The starting design was a 113-residue nanobody set against a macro domain-containing protein from Chloroflexota.

Target sequence: MFLITTNATLKRNGALVMGRGIARQARDRFPGLDAALGKQILTVCGDQGVYSLLVSPRWPKARLGAFQVKRHYSQPASLELIRHSTAALCIWCADHPDAQVALNFPGIGNGRLCREVVLPIVMQLPNQVTIWEYPPAGREKRQ

Starting nanobody: DVQLQASGGGSVQAGGSLRLSCVASQNISKFSYMGWYRQVPGSQRERVALIVEGTISYAGSVEGRFTISRDNAKNSIYLQMNNLKPEDSAVYYCRANGKGDYWGQGTQVTVSS

The predicted pose of the binder on its target:
Amino acid sequence: MFLITTNATLKRNGALVMGRGIARQARDRFPGLDAALGKQILTVCGDQGVYSLLVSPRWPKARLGAFQVKRHYSQPASLELIRHSTAALCIWCADHPDAQVALNFPGIGNGRLCREVVLPIVMQLPNQVTIWEYPPAGREKRQ
Amino acid sequence: DVQLQASGGGSVQAGGSLRLSCVASQNISKFSYMGWYRQVPGSQRERVALIVEGTISYAGSVEGRFTISRDNAKNSIYLQMNNLKPEDSAVYYCRANGKGDYWGQGTQVTVSS
């Protein structure tokens, strides 16, 4: 499963705000993803703005999910939300022992957290989870 | 290598209680999660309870009746099982996962009506 790091901010049309970083790349790659994630967020948490982890309802055929790092797209990432999302991912991994999970390193890019404060939290994840730093292994095209 | 020893199973009447213990051979603070699973012959193992740092998750069928707890000083987790029902009869396994995936040998729980 590939996890994108996301917020919980919905547009007026109900779509999730996915304007930067890995979320933007995922939105551009998968038409309708922002609308689908927005619907899931409303179903899971309504207006509370805390979902922690979303997995595609088509799992295992669709292998995309969302890992929450903040509530509002314009705010820094929250260590508290990253802790909750990390725990939710551990629980999901316990139920899916054969799944491989890729997670973009949460909170350090547009989330503006220092790597040193996030690392101890995400080091709790099982070996089933591979953590990638943005940009993805496909490397930046600037060169 | 990690070894897990589960104990505390037995036979009880419906409505009774049991407390399961699982002792690890290593410091349990290293694991990503620990928990209890159960298996009835001919079925897959099912998750009963997990503890992940300060987060606990229960199967819906046991919520409100079972309590998982952790004692880092004793390298142990426990499962307090109250208001037991015949459908709780199974072999109960403890699990620890982190760098590897480790399972205890199991302890039999039998609940008679």
């Amino acid at each position: 499963m590939f996890l994108i790091t996301t917020n919980a901010t919905l547009k007026r049309n109900g779509a999730l705000v996915m304007g930067r970083g890995i979320a933007r790349q995922a939105r551009d790659r998968f038409p309708g993803l922002d609308a689908a994630l927005g619907k899931q967020i409303l179903t899971v948490c309504g207006d509370q703005g805390v979902y922690s982890l979303l997995v595609s309802p088509r799992w295992p055929k669709a292998r995309l999910g969302a890992f929450q790092v903040k509530r509002h797209y314009s705010q820094p990432a929250s260590l508290e939300l990253i802790r909750h999302s990390t725990a939710a991912l551990c629980i999901w991994c316990a139920d899916h022992p054969d799944a491989q999970v890729a997670l973009n390193f949460p909170g350090i890019g547009n989330g503006r957290l220092c790597r040193e404060v996030v690392l101890p939290i995400v080091m709790q994840l099982p070996n089933q989870v591979t953590i990638w730093e943005y940009p993805p292994a496909g490397r930046e095209k600037r060169q | 290598d990690v070894q897990l020893q589960a104990s505390g199973g037995g036979s009880v009447q419906a409505g009774g209680s049991l407390r399961l213990s699982c002792v690890a051979s290593q410091n349990i603070s290293k694991f990503s999660y620990m928990g209890w699973y159960r298996q009835v012959p001919g079925s897959q193992r099912e998750r009963v309870a997990l503890i992940v740092e300060g987060t606990i998750s229960y199967a819906g069928s046991v919520e409100g009746r079972f309590t998982i707890s952790r004692d880092n000083a004793k390298n142990s987790i426990y499962l307090q099982m109250n208001n037991l029902k015949p459908e709780d009869s199974a072999v109960y396994y403890c699990r620890a996962n982190g760098k590897g995936d480790y399972w205890g040998q199991g302890t039999q729980v039998t609940v008679s009506s």

All complexes were computer models, and the binding outcomes drawn from them were predictions, not measurements. Residues are numbered sequentially along each chain, not by an antibody scheme.

The binder's CDR2 residues Leu50, Val52, Thr55 and Ser57 covered a helical target patch of Ala87, Cys90, Ile91 and Ala94, while Glu53 lay against target Gln124. In CDR1, Tyr33 rested on target Ala94, and Ser32 touched target Pro126 and hydrogen-bonded to the Gln124 backbone. Framework Arg47 formed a salt bridge with target Asp95. In CDR3, Arg95 hydrogen-bonded to the target's Ala94 backbone, and the backbones of Gly98 and Lys99 to target Asn127.

Each mutant was made from, and compared with, the best design so far, called the reference.

## Mutant 1: L50F

L50F scored far below the reference. Leu50 had fitted against target Ile91 and Ala94, and with phenylalanine the binder could not be placed reliably. The rigid ring was probably too bulky for that space.

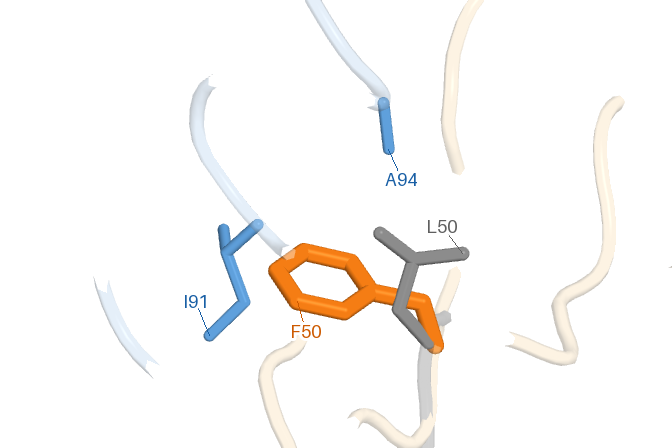
L50F overlaid on the reference pose, with the old side chain gray, the new one orange, and target Ile91 and Ala94 blue. Here and below, any dashes link polar atoms that lie close in one sampled model; the discussion ignores those that don't recur across predictions.

## Mutant 2: E53L and S57L

E53L with S57L scored about level with the reference and was not kept. Leu53 added target Thr86 and Cys90 to the Gln124 contact, and Leu57 met Ile91 as serine had. Binder Arg95 settled against target Ala94, but Leu50 lost that residue and Thr55 lost target Ala87, so gains and losses may have cancelled.

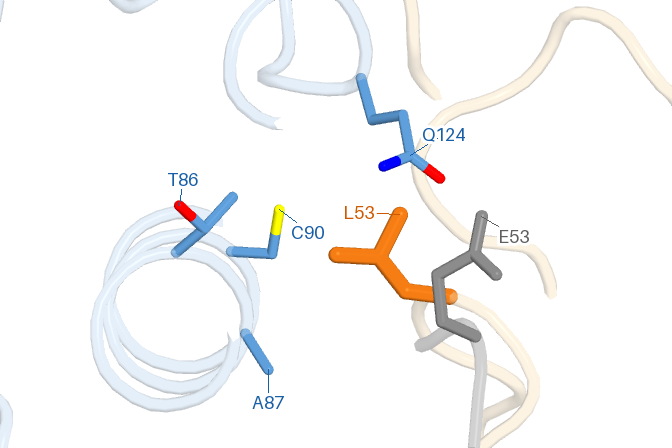
E53L beside target Thr86, Ala87, Cys90 and Gln124.

## Mutant 3: V52A and E53N

Together, V52A and E53N scored above the reference and were carried forward. Ala52 only grazed the helix that valine had leaned on, while Asn53 hydrogen-bonded to target Gln124. Binder Tyr33 gained target Cys90, although Leu50's contact and Arg95's hydrogen bond with target Ala94 disappeared. A smaller side chain may have eased the fit, or the amide may have suited Gln124; neither substitution was tested alone.

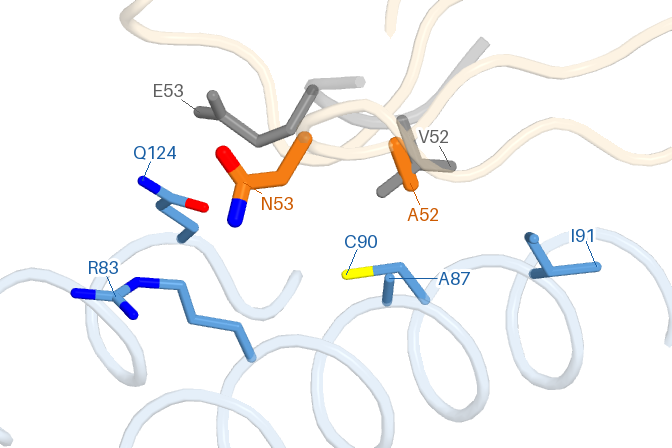
V52A and E53N with target Arg83, Ala87, Cys90, Ile91 and Gln124.

## Mutant 4: Y33R

With Y33R, the binder scored far below the reference. Tyr33 had covered target Cys90 and Ala94, and no dependable pose remained. A flexible, charged side chain was probably a poor match for this nonpolar surface.

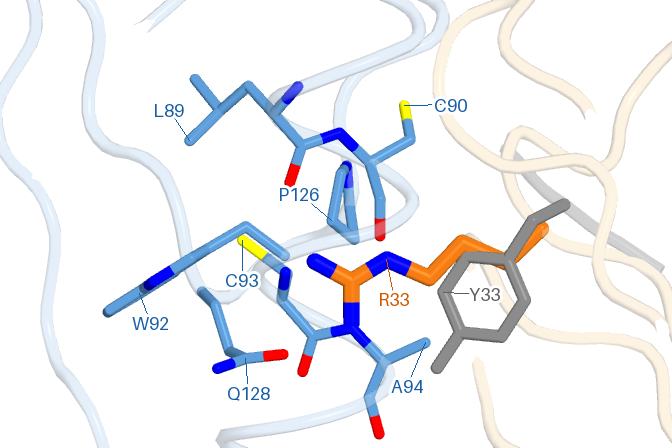
Y33R overlaid on the reference pose near target Cys90, Cys93, Ala94 and Pro126.

## Mutant 5: K30R

K30R scored on a par with the reference, so lysine stayed. Neither side chain at this CDR1 position engaged the target steadily. Binder Arg95 regained its hydrogen bond to target Ala94, while Lys99 lost its own to target Asn127.

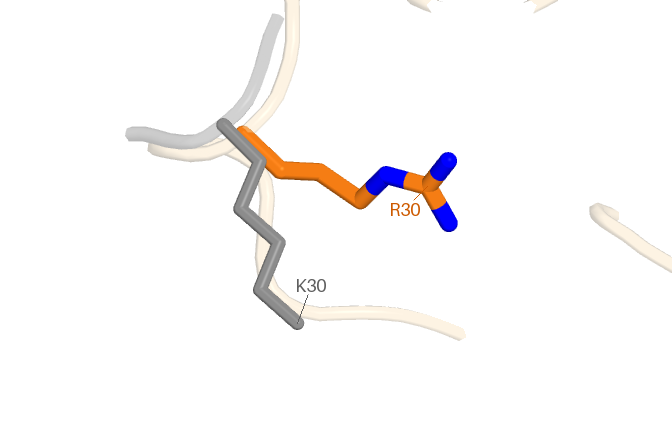
K30R, with no target residue close enough to draw.

## Mutant 6: Y33I and N53Y

The pair Y33I and N53Y scored far below the reference. It removed both the ring on target Cys90 and Ala94 and the amide bonded to Gln124, and the binder's placement became uncertain. Either substitution, or both, could have been responsible.

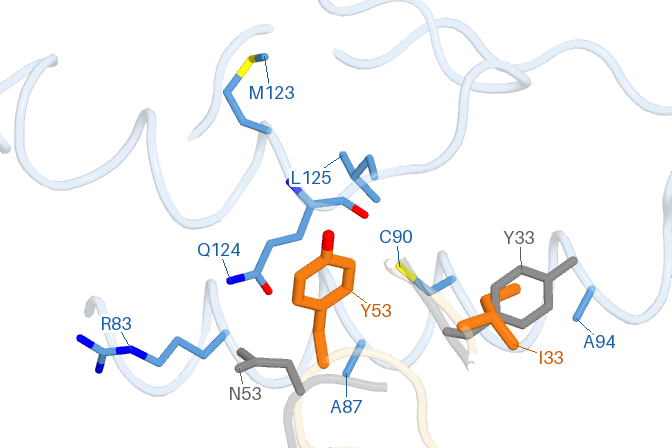
Y33I and N53Y overlaid on the reference pose near target Ala87, Cys90, Ala94 and Gln124.

## Mutant 7: T55L

T55L scored above the reference and was retained. Threonine had touched target Ala87 and Ile91; leucine kept both and reached Ala88, while binder Ala52 settled against target Ile91. A longer, wholly nonpolar side chain plausibly covered this hydrophobic helix face more fully.

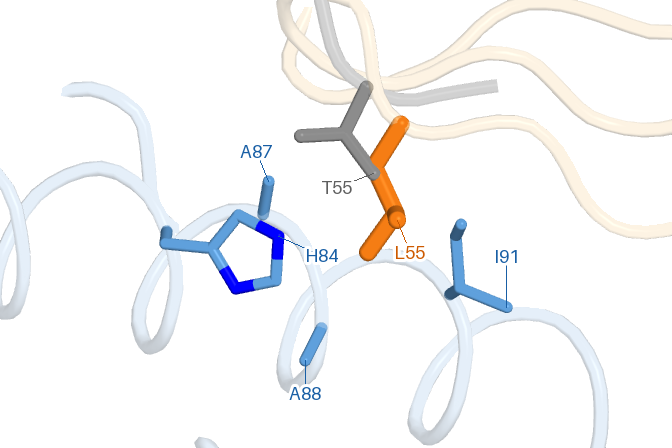
T55L beside target His84, Ala87, Ala88 and Ile91.

## Mutant 8: K30R

On the Leu55 background, K30R scored about the same as the reference and was set aside. Position 30 still had no lasting target contact. The backbone hydrogen bond from binder Lys99 to target Asn127 was lost without evident cost.

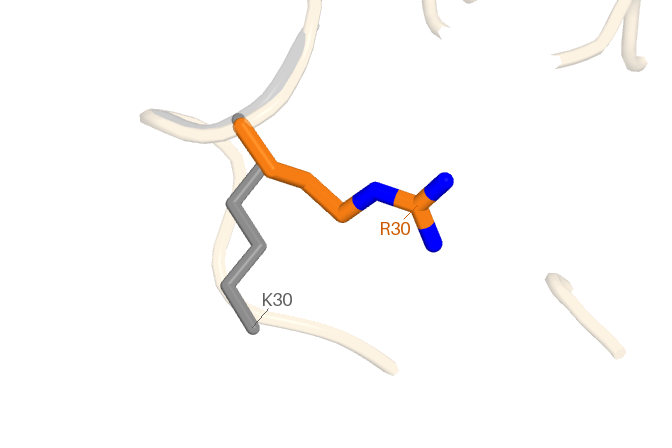
K30R, with no target residue in drawing range.

## Mutant 9: K99Y

The K99Y mutant scored far below the reference. Lys99 had hydrogen-bonded to target Asn127, and tyrosine gave no trustworthy pose. That bond used the backbone, which tyrosine also has, so the contacts did not explain the result.

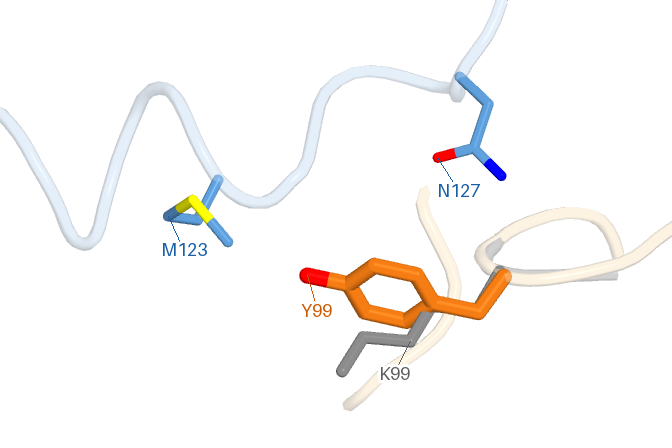
K99Y with target Met123 and Asn127.

## Mutant 10: L55I and K99Q

Combining L55I and K99Q gave a mutant that scored far below the reference. The pose shifted: Ile55 kept target Ile91 but lost Ala87 and Ala88, Gln99 had no steady partner, and binder Ala52 came off target Ile91. Isoleucine branches nearer the backbone than leucine and may have fitted less well, but its effect could not be separated from that of K99Q.

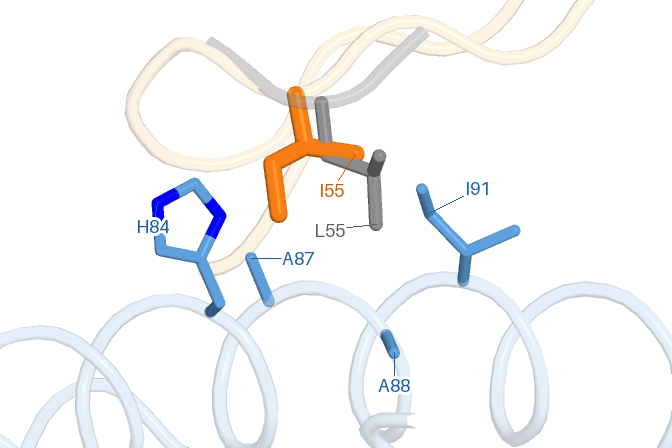
L55I beside target His84, Ala87, Ala88 and Ile91.

## Mutant 11: S32A and Y33F

S32A with Y33F scored far below the reference. Each substitution removed a hydroxyl, and no reliable pose emerged. Ser32 had hydrogen-bonded to the target's Gln124 backbone beside Pro126, and Tyr33 had covered target Cys90 and Ala94. At least one hydroxyl probably mattered, though the pair did not reveal which.

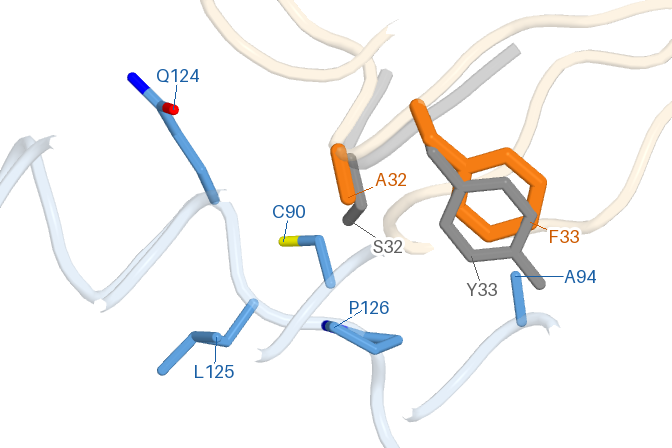
S32A and Y33F with target Cys90, Ala94, Gln124, Leu125 and Pro126.

## Mutant 12: L55W and R95V

Carrying L55W and R95V, the binder scored far below the reference. Leu55 had spanned target Ala87, Ala88 and Ile91, whereas binder Arg95 had only brushed target Ala94. The mutant could not be positioned with confidence, perhaps because of tryptophan's bulk, the loss of arginine's reach, or both.

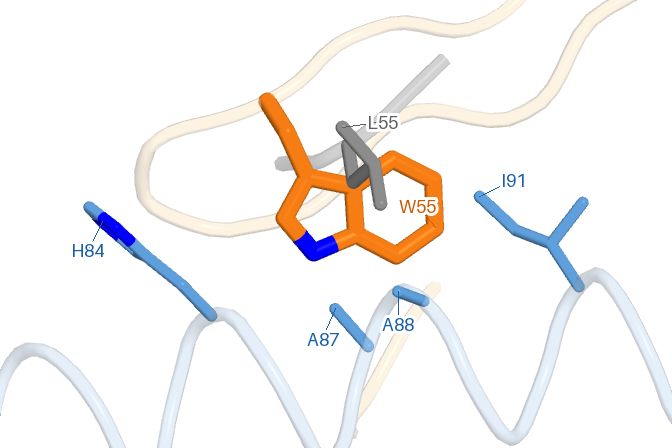
L55W with target His84, Ala87, Ala88 and Ile91.

## Mutant 13: G98K

G98K scored above the reference and was carried forward. Gly98 had by then only skimmed target Pro126 and Asn127, and lysine made no steady contact, but binder Arg95 recovered its hydrogen bond to the target's Ala94 backbone. The benefit may have been indirect, since replacing glycine can limit a loop's flexibility.

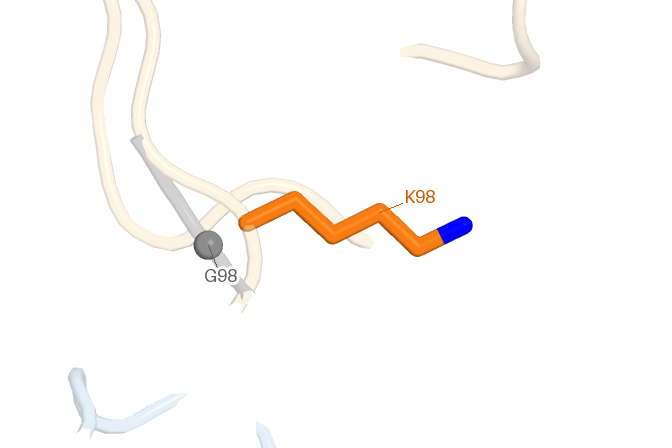
G98K, with no target residue near enough to show.

## Mutant 14: K30R

With Lys98 in place, K30R scored roughly even with the reference and was not adopted. Arg30 grazed target Gln124, where lysine had made no steady contact, and binder Arg95 leaned on target Ala94. Neither contact brought a clear gain.

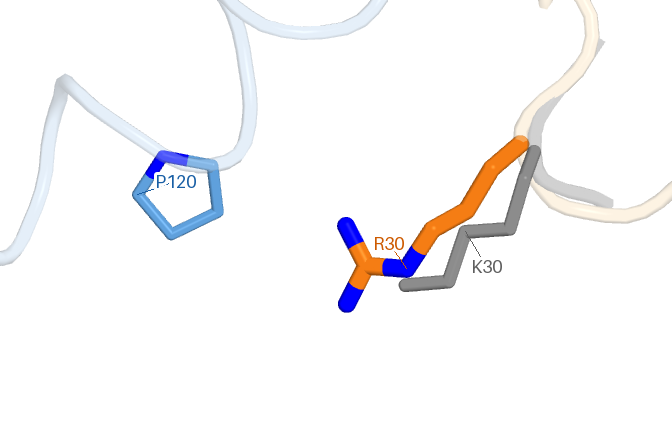
K30R near target Pro120.

## Mutant 15: L55W

Alone, L55W scored below the reference. Tryptophan kept target Ala87 and reached His84 but gave up Ala88 and Ile91. Binder Leu50 also lost target Ile91, although Arg95 gained contact with target Ala94. The large ring apparently fitted the helix less well than leucine.

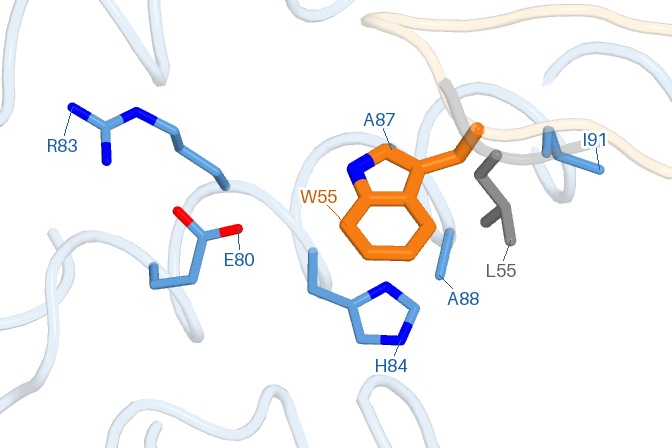
L55W among target Glu80, Arg83, His84, Ala87, Ala88 and Ile91.

## Mutant 16: N53G

N53G scored about level with the reference, and asparagine stayed. Asn53 had by this stage only light contact with target Arg83, Ala87 and Gln124, and glycine merely brushed Ala87. Binder Leu50 and Leu55 both lost target Ile91, so the contacts did not fully explain the unchanged outcome.

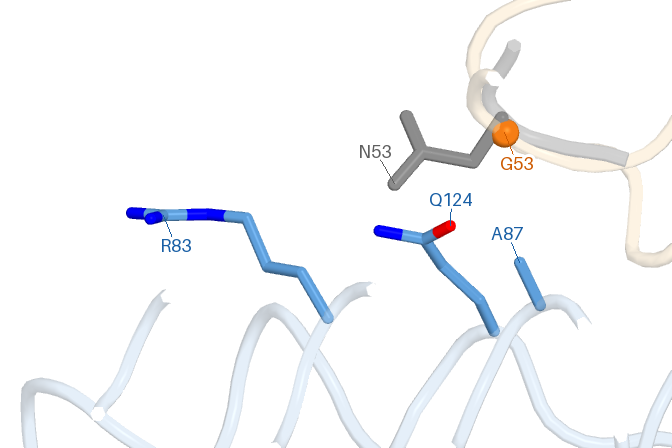
N53G with target Arg83, Ala87 and Gln124.

## What the predictions favored

The best design carried V52A, E53N, T55L and G98K. It scored far above the start, with a confidently predicted interface.

Final nanobody: DVQLQASGGGSVQAGGSLRLSCVASQNISKFSYMGWYRQVPGSQRERVALIANGLISYAGSVEGRFTISRDNAKNSIYLQMNNLKPEDSAVYYCRANKKGDYWGQGTQVTVSS

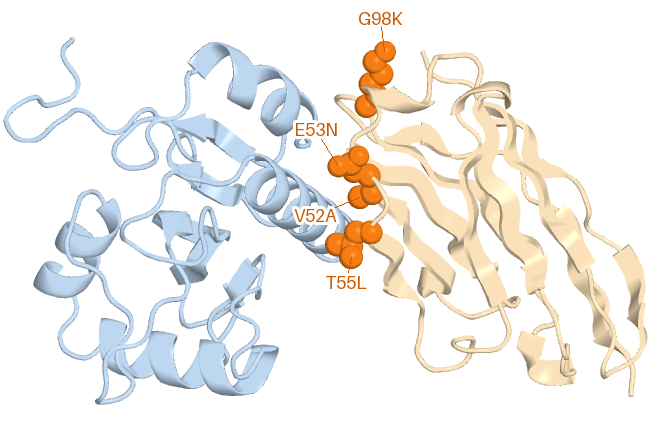
The final complex, with the target pale blue, the binder pale orange and side chains that differ from the start as orange spheres.

The predictions favored nonpolar side chains of modest size over the target's helical patch: binder Leu50 on Ile91 and Ala94, Ala52 on Ala87 and Ile91, and Leu55 on Ala87, Ala88 and Ile91. Binder Tyr33 supplied a ring over target Cys90 and Ala94.

Polar contacts bordered this patch. Binder Ser32 and Arg95 hydrogen-bonded to the target backbone at Gln124 and Ala94, Arg47 paired with target Asp95, and Lys99 met target Asn127. Lysine was favored over glycine at binder position 98, while position 30 tolerated arginine and position 53 glycine.

The predictions argued against phenylalanine at binder position 50, tryptophan at 55, arginine at 33, tyrosine at 99, and removing the hydroxyls of Ser32 and Tyr33 together. On the helix, fit appeared to matter more than bulk.